User: The target is a bacterial zinc/iron-chelating domain-containing protein: MSENTKKDLFYEHGLRFQCQGSGKCCTSHGEFGFVFLTKDDRRRFAKHLKVTTSAFTKKYCDQTNGIWHLKEDKGNPDCMFLKNKGCSVYEARPNQCRTWPFWPEVMNAKAWKSEVANFCPGVGKGRLWSKEEIEQEMSKDRENERKLLGGL

The starting binder is a nanobody, numbered sequentially along its chain: QVKLEESGGGLVQAGGSLRLSCAASERSASDYTWAWFRQAPGAEREFVAVIKGSDGRTYYADSVKGRFTISRDNAKVTVYLQMNNLKREDTAVYFCAVTSSLRFRLYLGGLTYWGQGTQVTVSS

Predicted starting complex, target first:
């Protein structure tokens, strides 16, 4: 029986990805915006930094349009936790940073090429992420956005 | 640069309905994420509704869930907000917003383009 010629998802057979420590995700691209933090993200950060969640929020966060995010210094696009070789708090990364590059918005062939492969040196490297694993990350990212929009 | 043209605001009695429209100047905006925000006098701008460019998923603020519906017409590059069962607390300037960033969230900074706002006033 001949195979059907319909198009498969570009990630049907998985994608290779491994963070190379480039730090590119830790830099605000001017117009590209903030590292947004759910309540759970703030708790995780606070635990990692050995402070209370309230102290973490007061010192490191601002709100924009009702949504918490890391502070940014004027004129400095870099995340405050970016160090020479990437994220200095990698183990405590907020969900926004953990689900990259498997954000639903870039999981089509055109966007993957222009926004992920062209941007992140980890594409094509490391282990194979199965279709199912990729879709789980996409679901985590959707849930994270839902929480952020709800103020959670 | 994307320019947004909003329409459909006005005065309506409580319990009534309005439909807001937001048309974009660029065909490429049909792939973007679109949202409505609102700002009441003396308040911070707040999220109302979003429709995602990637998959068409919608999310709503709890205060409007079940009463408001966001929808999109890609051929017209236009997004709508159908507002039913309006309440006095829905009185605000409603802003349409879009973001072109496929890697960044709707409410991210400078890639978010805002409309001029349209006034919605709900009388008792």
């Amino acid at each position: 029986m001949s195979e059907n010629t319909k198009k498969d998802l570009f990630y049907e057979h998985g994608l290779r990805f491994q963070c190379q420590g480039s730090g590119k995700c830790c830099t605000s691209h001017g117009e590209f915006g903030f590292v947004f933090l759910t309540k759970d993200d703030r708790r995780r950060f606070a635990k990692h930094l050995k402070v209370t969640t309230s102290a973490f929020t007061k010192k490191y966060c601002d709100q924009t349009n009702g949504i918490w995010h890391l502070k940014e210094d004027k004129g400095n696009p870099d995340c405050m936790f970016l160090k020479n070789k990437g994220c200095s708090v990698y183990e405590a990364r907020p969900n926004q940073c953990r689900t990259w590059p498997f954000w639903p918005e870039v999981m089509n062939a055109k966007a993957w090429k222009s926004e992920v492969a062209n941007f992140c040196p980890g594409v094509g490297k490391g282990r194979l992420w199965s279709k199912e694993e990729i879709e789980q990350e996409m679901s985590k990212d959707r849930e994270n956005e839902r929480k952020l929009l709800g103020g959670l | 640069q994307v320019k947004l043209e909003e329409s459909g605001g006005g005065l309506v009695q409580a319990g009534g309905s309005l439909r807001l429209s937001c048309a974009a100047s660029e065909r490429s905006a049909s792939d973007y994420t679109w949202a409505w925000f609102r700002q009441a006098p003396g308040a911070e701008r707040e999220f109302v509704a979003v429709i995602k460019g990637s998959d068409g998923r919608t999310y709503y603020a709890d205060s409007v869930k079940g009463r408001f519906t966001i929808s999109r017409d890609n051929a017209k590059v236009t997004v709508y907000l159908q507002m039913n069962n309006l309440k006095r607390e829905d009185t605000a300037v409603y802003f349409c917003a879009v973001t072109s960033s496929l890697r960044f969230r709707l409410y991210l900074g400078g890639l978010t383009y805002w409309g001029q706002g349209t006034q919605v006033t709900v009388s008792s």

Expert: All structures and binding effects discussed here come from computation, and none is an experimental observation.

User: What does the binder substitution R57->K do, in CDR2?

Expert: Predicted binding is weaker, so the starting design remains the template. Binder R57 lies against target R142 despite their shared positive charge, whereas the lysine variant has no reliable pose. Arginine's flat guanidinium group can stack on another, which lysine may be unable to imitate.

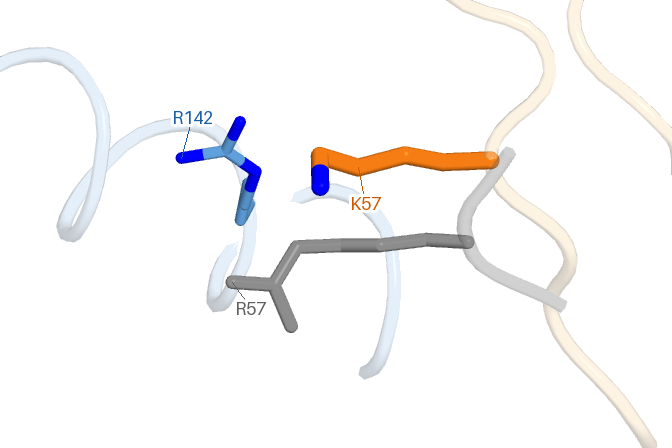
R57->K beside target R142, with the old side chain gray, the new one orange and target residues blue. Throughout, dashed lines are the polar contacts of just the one model drawn; the text follows the consensus of the predictions, so the two can differ.

User: What about R105->E/Y107->P in CDR3?

Expert: The pair is predicted to be deleterious and is dropped. In the template, binder R105 touches target W103 and forms salt bridges with target E105 and D141, while binder Y107 meets target L149. The variant cannot be placed with confidence. Glutamate could be repelled by those acids, and proline could distort the loop.

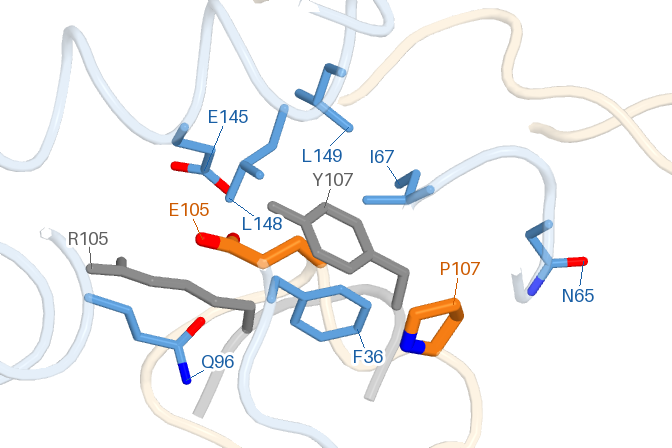
R105->E/Y107->P laid onto the earlier pose, near target F36, E145 and L149.

User: And R105->H/L108->V, also in CDR3?

Expert: This is predicted to be neutral, and the template stays. Histidine keeps the contact with target W103 but loses the salt bridges. Binder L108 rests against target F36, while the shorter valine only grazes F36, T64 and N65. Binder R103 also leaves target F119. The contacts do not explain why these losses cost so little.

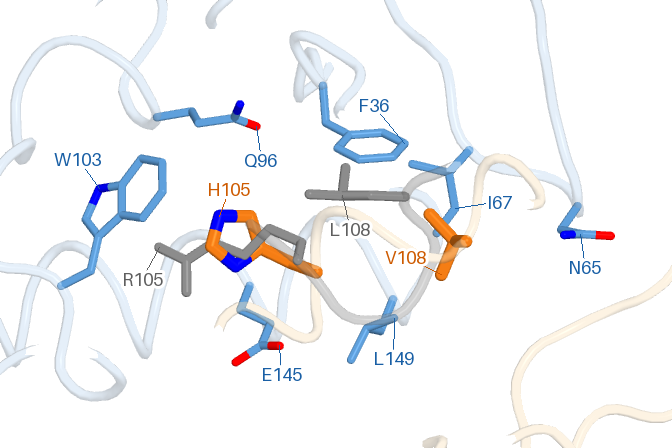
R105->H/L108->V among target F36, N65 and W103.

User: How does S54->D/R105->K fare, spanning CDR2 and CDR3?

Expert: It comes out ahead in the prediction and becomes the template. Lysine preserves arginine's contact with target W103 and its salt bridges to target E105 and D141. Aspartate touches target E105 as serine does, but brings a like charge close, and binder L102 loses target A111. The gain has no evident source in these contacts, and neither substitution can be credited alone.

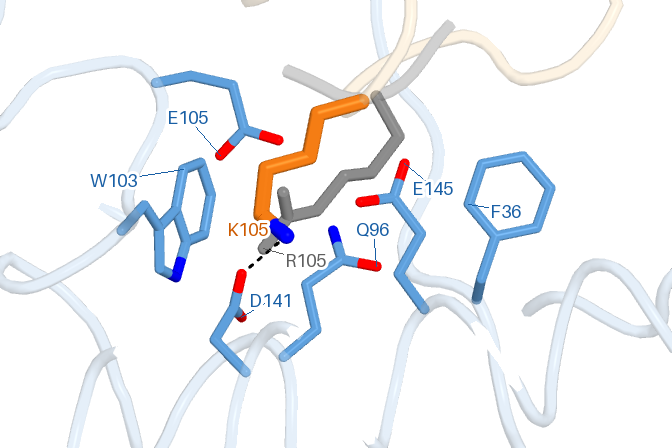
R105->K with target W103, E105 and D141.

User: What happens with T99->A in CDR3?

Expert: Predicted binding is stronger, and the alanine is carried forward. Neither residue makes a lasting contact with the target, but binder framework residue R45 gains a hydrogen bond to target N65. The effect is presumably indirect, perhaps because a smaller side chain at the loop's base lets the binder settle differently.

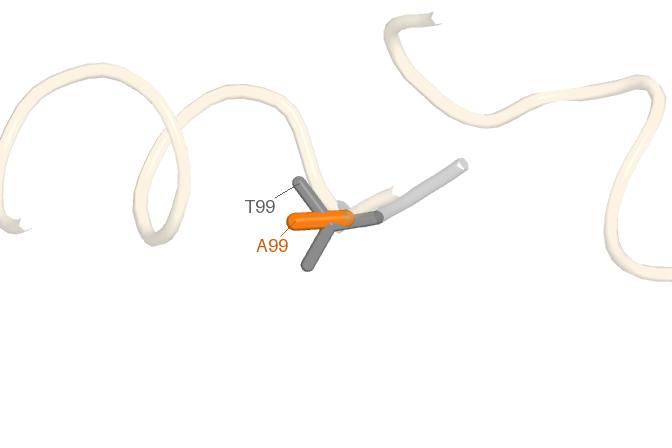
T99->A, with no target residue near enough to draw.

User: What does K105->T/L108->E do in CDR3?

Expert: It scores far below the template and is discarded. Binder K105 holds its salt bridges, and L108 now lies against target F36, I67 and L149, with a backbone hydrogen bond to target N65. The variant adopts a different pose in which neither new residue steadily touches the target. Threonine cannot form salt bridges, and glutamate probably suits that nonpolar patch poorly.

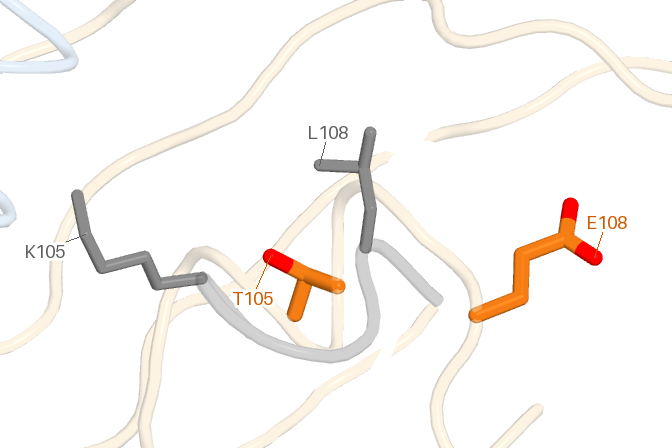
K105->T/L108->E with the old binder laid onto the new pose and no target residue near enough to draw.

User: And K105->W/L111->R in the same loop?

Expert: Predicted binding is much weaker, so neither is kept. Tryptophan merely brushes target E105, giving up lysine's salt bridges and its contact with target W103. Binder position 111 has no stable contact before or after. Binder R45 also loses its bond to target N65, and binder D55 its salt bridge to target R142. A bulky, uncharged ring may fit badly among the acids, though the arginine could contribute.

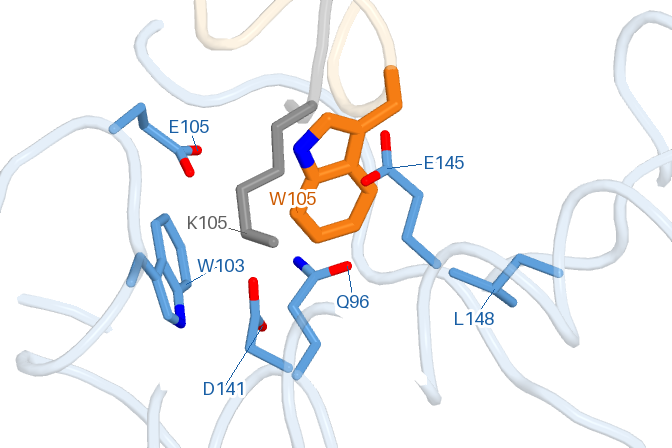
K105->W near target W103, E105 and D141.

User: What about L106->D/L108->Y, again in CDR3?

Expert: This falls far behind in the prediction, and the template is unchanged. Binder L106 touches target W103 and makes a backbone-to-backbone hydrogen bond with target F34; aspartate does neither. Tyrosine retains leucine's contacts with target N65, I67 and L149 but loses F36. The pose shifts, giving binder R103 a salt bridge to target E115 while binder S101 and L102 lose contacts. A charge replacing leucine beside the tryptophan is a plausible cause, though not an isolated one.

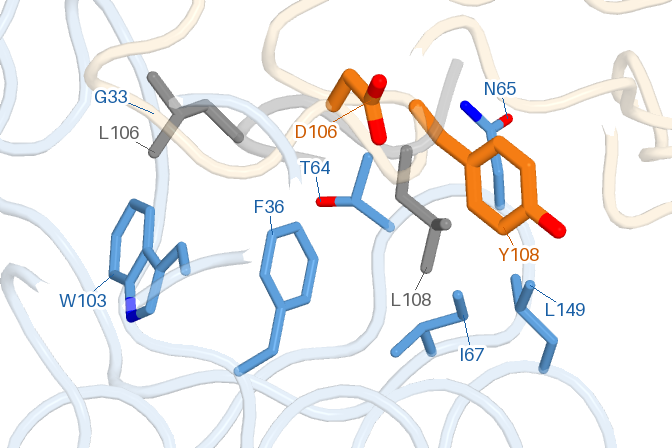
L106->D/L108->Y among target F36, I67, W103 and L149.

User: How about D54->W/D55->K/Y59->F/Y107->F, across CDR2 and CDR3?

Expert: The set is predicted to impair binding severely and is not adopted. In the template, binder D54 is near target E105, D55 pairs with target R142, Y59 lies along target E145, R146 and L149, and Y107 touches target G33. None of the replacements holds a contact. Putting lysine opposite R142 could turn attraction into repulsion, but the blame cannot be divided.

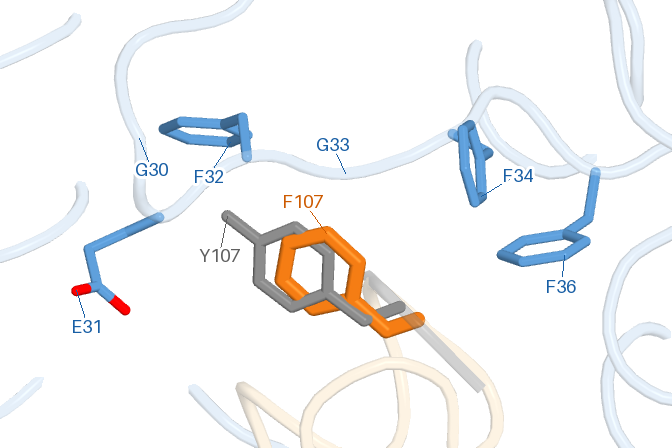
Y107->F near target F32, G33 and F34.

User: What comes of D55->Y/L106->Q in those two loops?

Expert: It scores well below the template, a large drop, and is set aside. Tyrosine forfeits the salt bridge to target R142, and glutamine loses leucine's hold on target F34 and W103. The pose moves, bringing binder K105 against target F36 and Q96. Either the missing negative charge or the missing nonpolar side chain could be responsible.

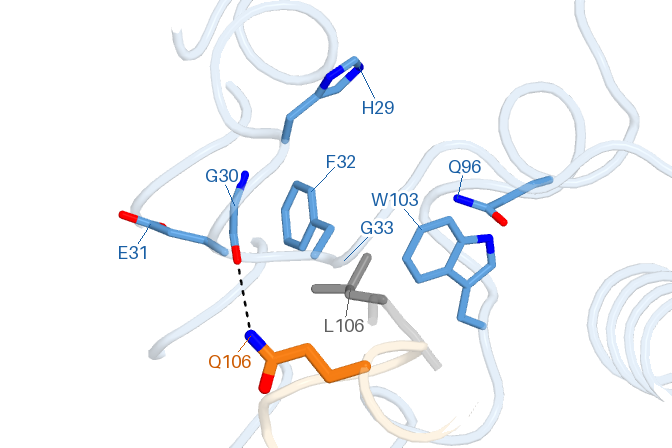
L106->Q near target F32, G33 and W103.

User: And A29->V/D54->N/Y107->L/T112->D, which touches all three CDRs?

Expert: This combination is predicted to be beneficial and becomes the template. Asparagine sits against target E105 without aspartate's like charge. Leucine meets target F32, where tyrosine meets G33. Binder position 29 in CDR1 and position 112 in CDR3 make no lasting contact either way. Binder framework residue D62 gains a backbone hydrogen bond with target G150. Less repulsion and a new nonpolar contact are reasonable explanations, but no substitution is tested alone.

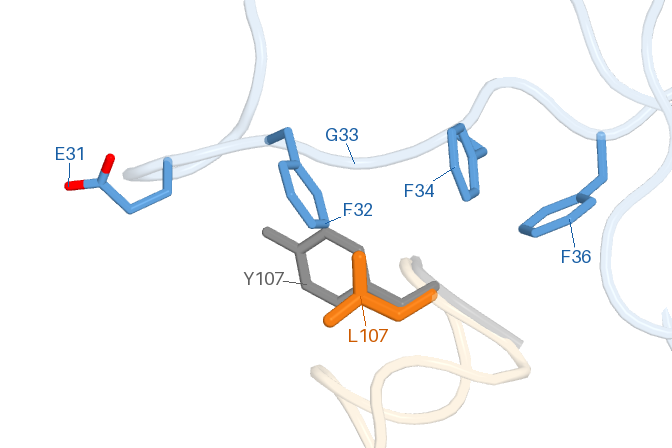
Y107->L beside target F32, G33 and F34.

User: What does K52->M/N54->S/Y59->H/F104->L do in CDR2 and CDR3?

Expert: Predicted binding is far weaker, so the template stands. Binder K52 forms salt bridges with target E105 and E145, N54 touches target E105, Y59 meets target R146 and L149, and F104 also meets L149. The variant has no dependable pose. Methionine removes the charge, and smaller residues may cover L149 less well. Serine is a less likely culprit, since the starting design has it.

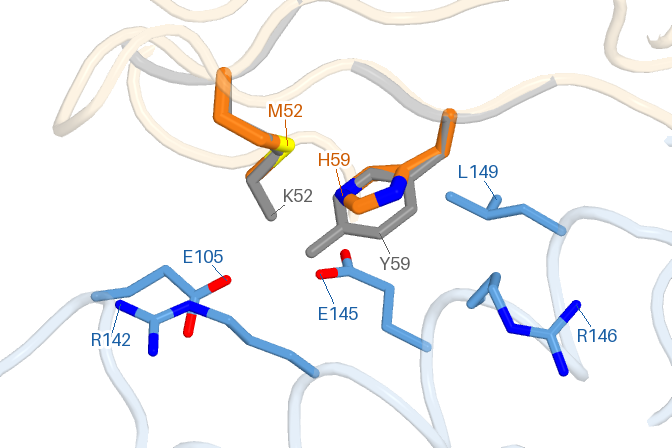
K52->M/Y59->H laid onto the earlier pose, near target E105, E145, R146 and L149.

User: What about K52->R/S101->K, in CDR2 and CDR3 respectively?

Expert: The pair is predicted to be strongly deleterious and is rejected. Binder K52 and S101 both engage target E105, yet the variant yields no trustworthy pose. Positive charge near an acid is apparently not enough; the larger side chains may crowd this spot.

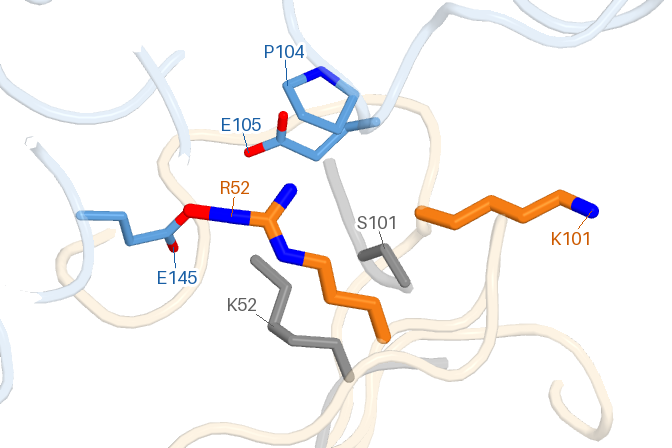
K52->R/S101->K near target P104, E105 and E145.

User: How does R57->Y fare in CDR2?

Expert: It comes out far behind in the prediction, and arginine stays. Tyrosine still touches target R142 and removes the like-charge pairing, but the pose shifts. Binder Y59 gains a hydrogen bond to target E145, while binder D62 loses target G150 and binder L102 loses target W103. Since lysine also does worse, arginine's particular shape seems to matter here.

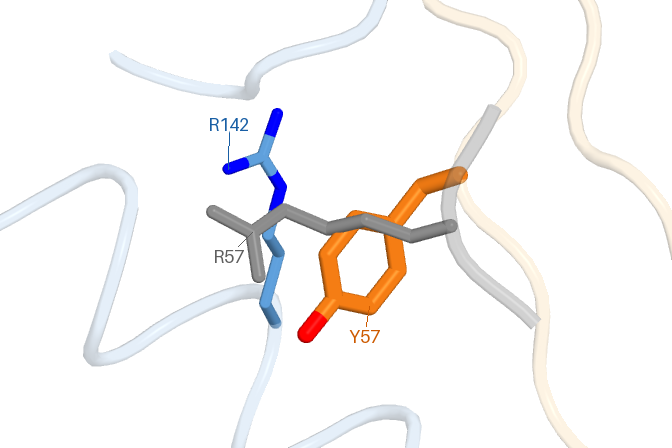
R57->Y beside target R142.

User: And D55->W/S101->K/K105->T/G109->L, across CDR2 and CDR3?

Expert: Predicted binding is much weaker, and none is carried forward. No convincing pose emerges. The substitutions remove the charges that binder D55 offers target R142 and binder K105 offers target E105 and D141. They also add bulk at binder S101, beside target E105, and at G109, which skims target N65. Any of these could contribute.

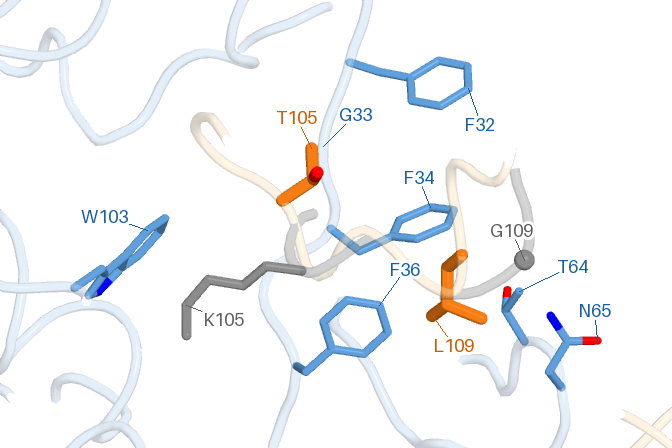
K105->T/G109->L laid onto the earlier pose, near target F36, N65 and W103.

User: What does L106->V do in CDR3?

Expert: It is predicted to impair binding greatly, so leucine is retained. Valine touches target F32 and G33, losing leucine's contact with target W103 and its backbone bond to target F34. The binder's framework bonds to target N65 and G150 disappear too. Being nonpolar is evidently insufficient: leucine's reach and shape probably seat the loop, consistent with the aspartate and glutamine variants.

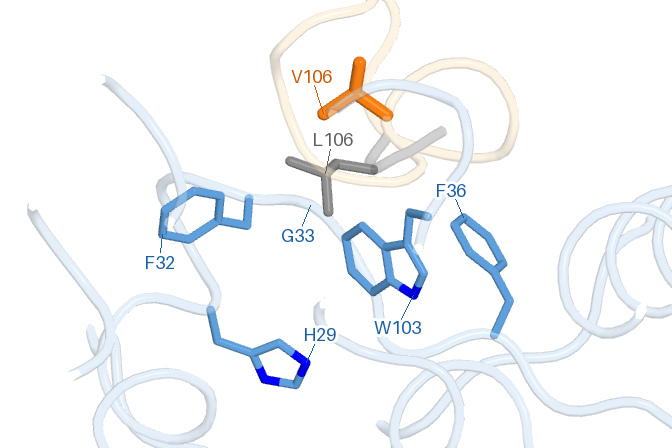
L106->V among target F32, G33 and W103.

User: And N54->Y in CDR2?

Expert: It scores below the template and is not kept. Tyrosine touches target E105 just as asparagine does, but binder D62 loses its contact and backbone bond with target G150. The large ring may nudge the binder out of place, which would also fit the tryptophan variant.

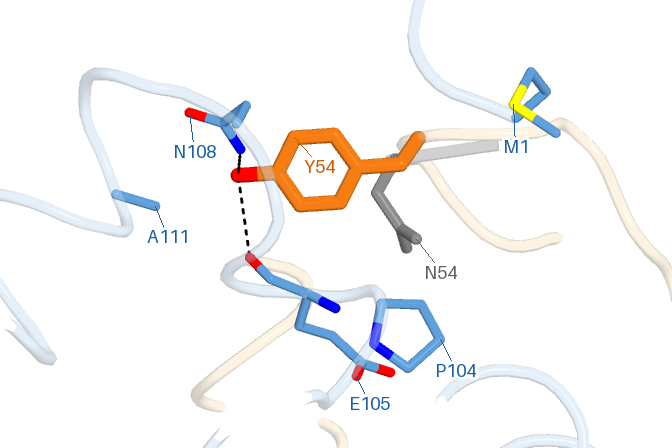
N54->Y near target P104, E105 and N108.

User: Which design is best overall?

Expert: The template carrying A29->V/S54->N/T99->A/R105->K/Y107->L/T112->D scores far above the starting design in the prediction, with a moderately confident interface.

Its sequence is: QVKLEESGGGLVQAGGSLRLSCAASERSVSDYTWAWFRQAPGAEREFVAVIKGNDGRTYYADSVKGRFTISRDNAKVTVYLQMNNLKREDTAVYFCAVASSLRFKLLLGGLDYWGQGTQVTVSS

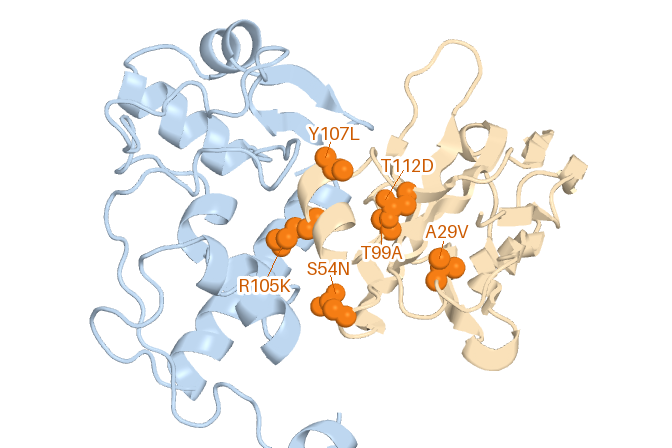
The final complex, with the target pale blue, the binder pale orange and side chains that differ from the start as orange spheres.

User: What does this target want from a binder?

Expert: The predictions favor well-fitted complementary charges alongside nonpolar contacts. Binder K52 and K105 serve the acidic patch of target E105, D141 and E145, while binder D55 pairs with target R142 and R57 lies against it. These charges are mostly tested in combinations, and a variant with histidine at 105 is neutral, so their individual worth is uncertain.

In CDR3, the predictions favor leucine at 106 for target W103 and the F34 backbone, at 108 for target F36, I67 and L149, and more tentatively at 107 for target F32. Binder F47, Y59 and F104 surround target L149 with aromatic rings, and framework R45 and D62 bond to target N65 and G150. Alanine is preferred to threonine at binder position 99, and compact side chains appear best at 54 and 101.

The predictions argue against replacing binder R57 with lysine or tyrosine, shortening L106, or placing a large ring at 54. With less certainty, they also disfavor acids at binder positions 105, 106 and 108, and removing the charges at 52 and 55.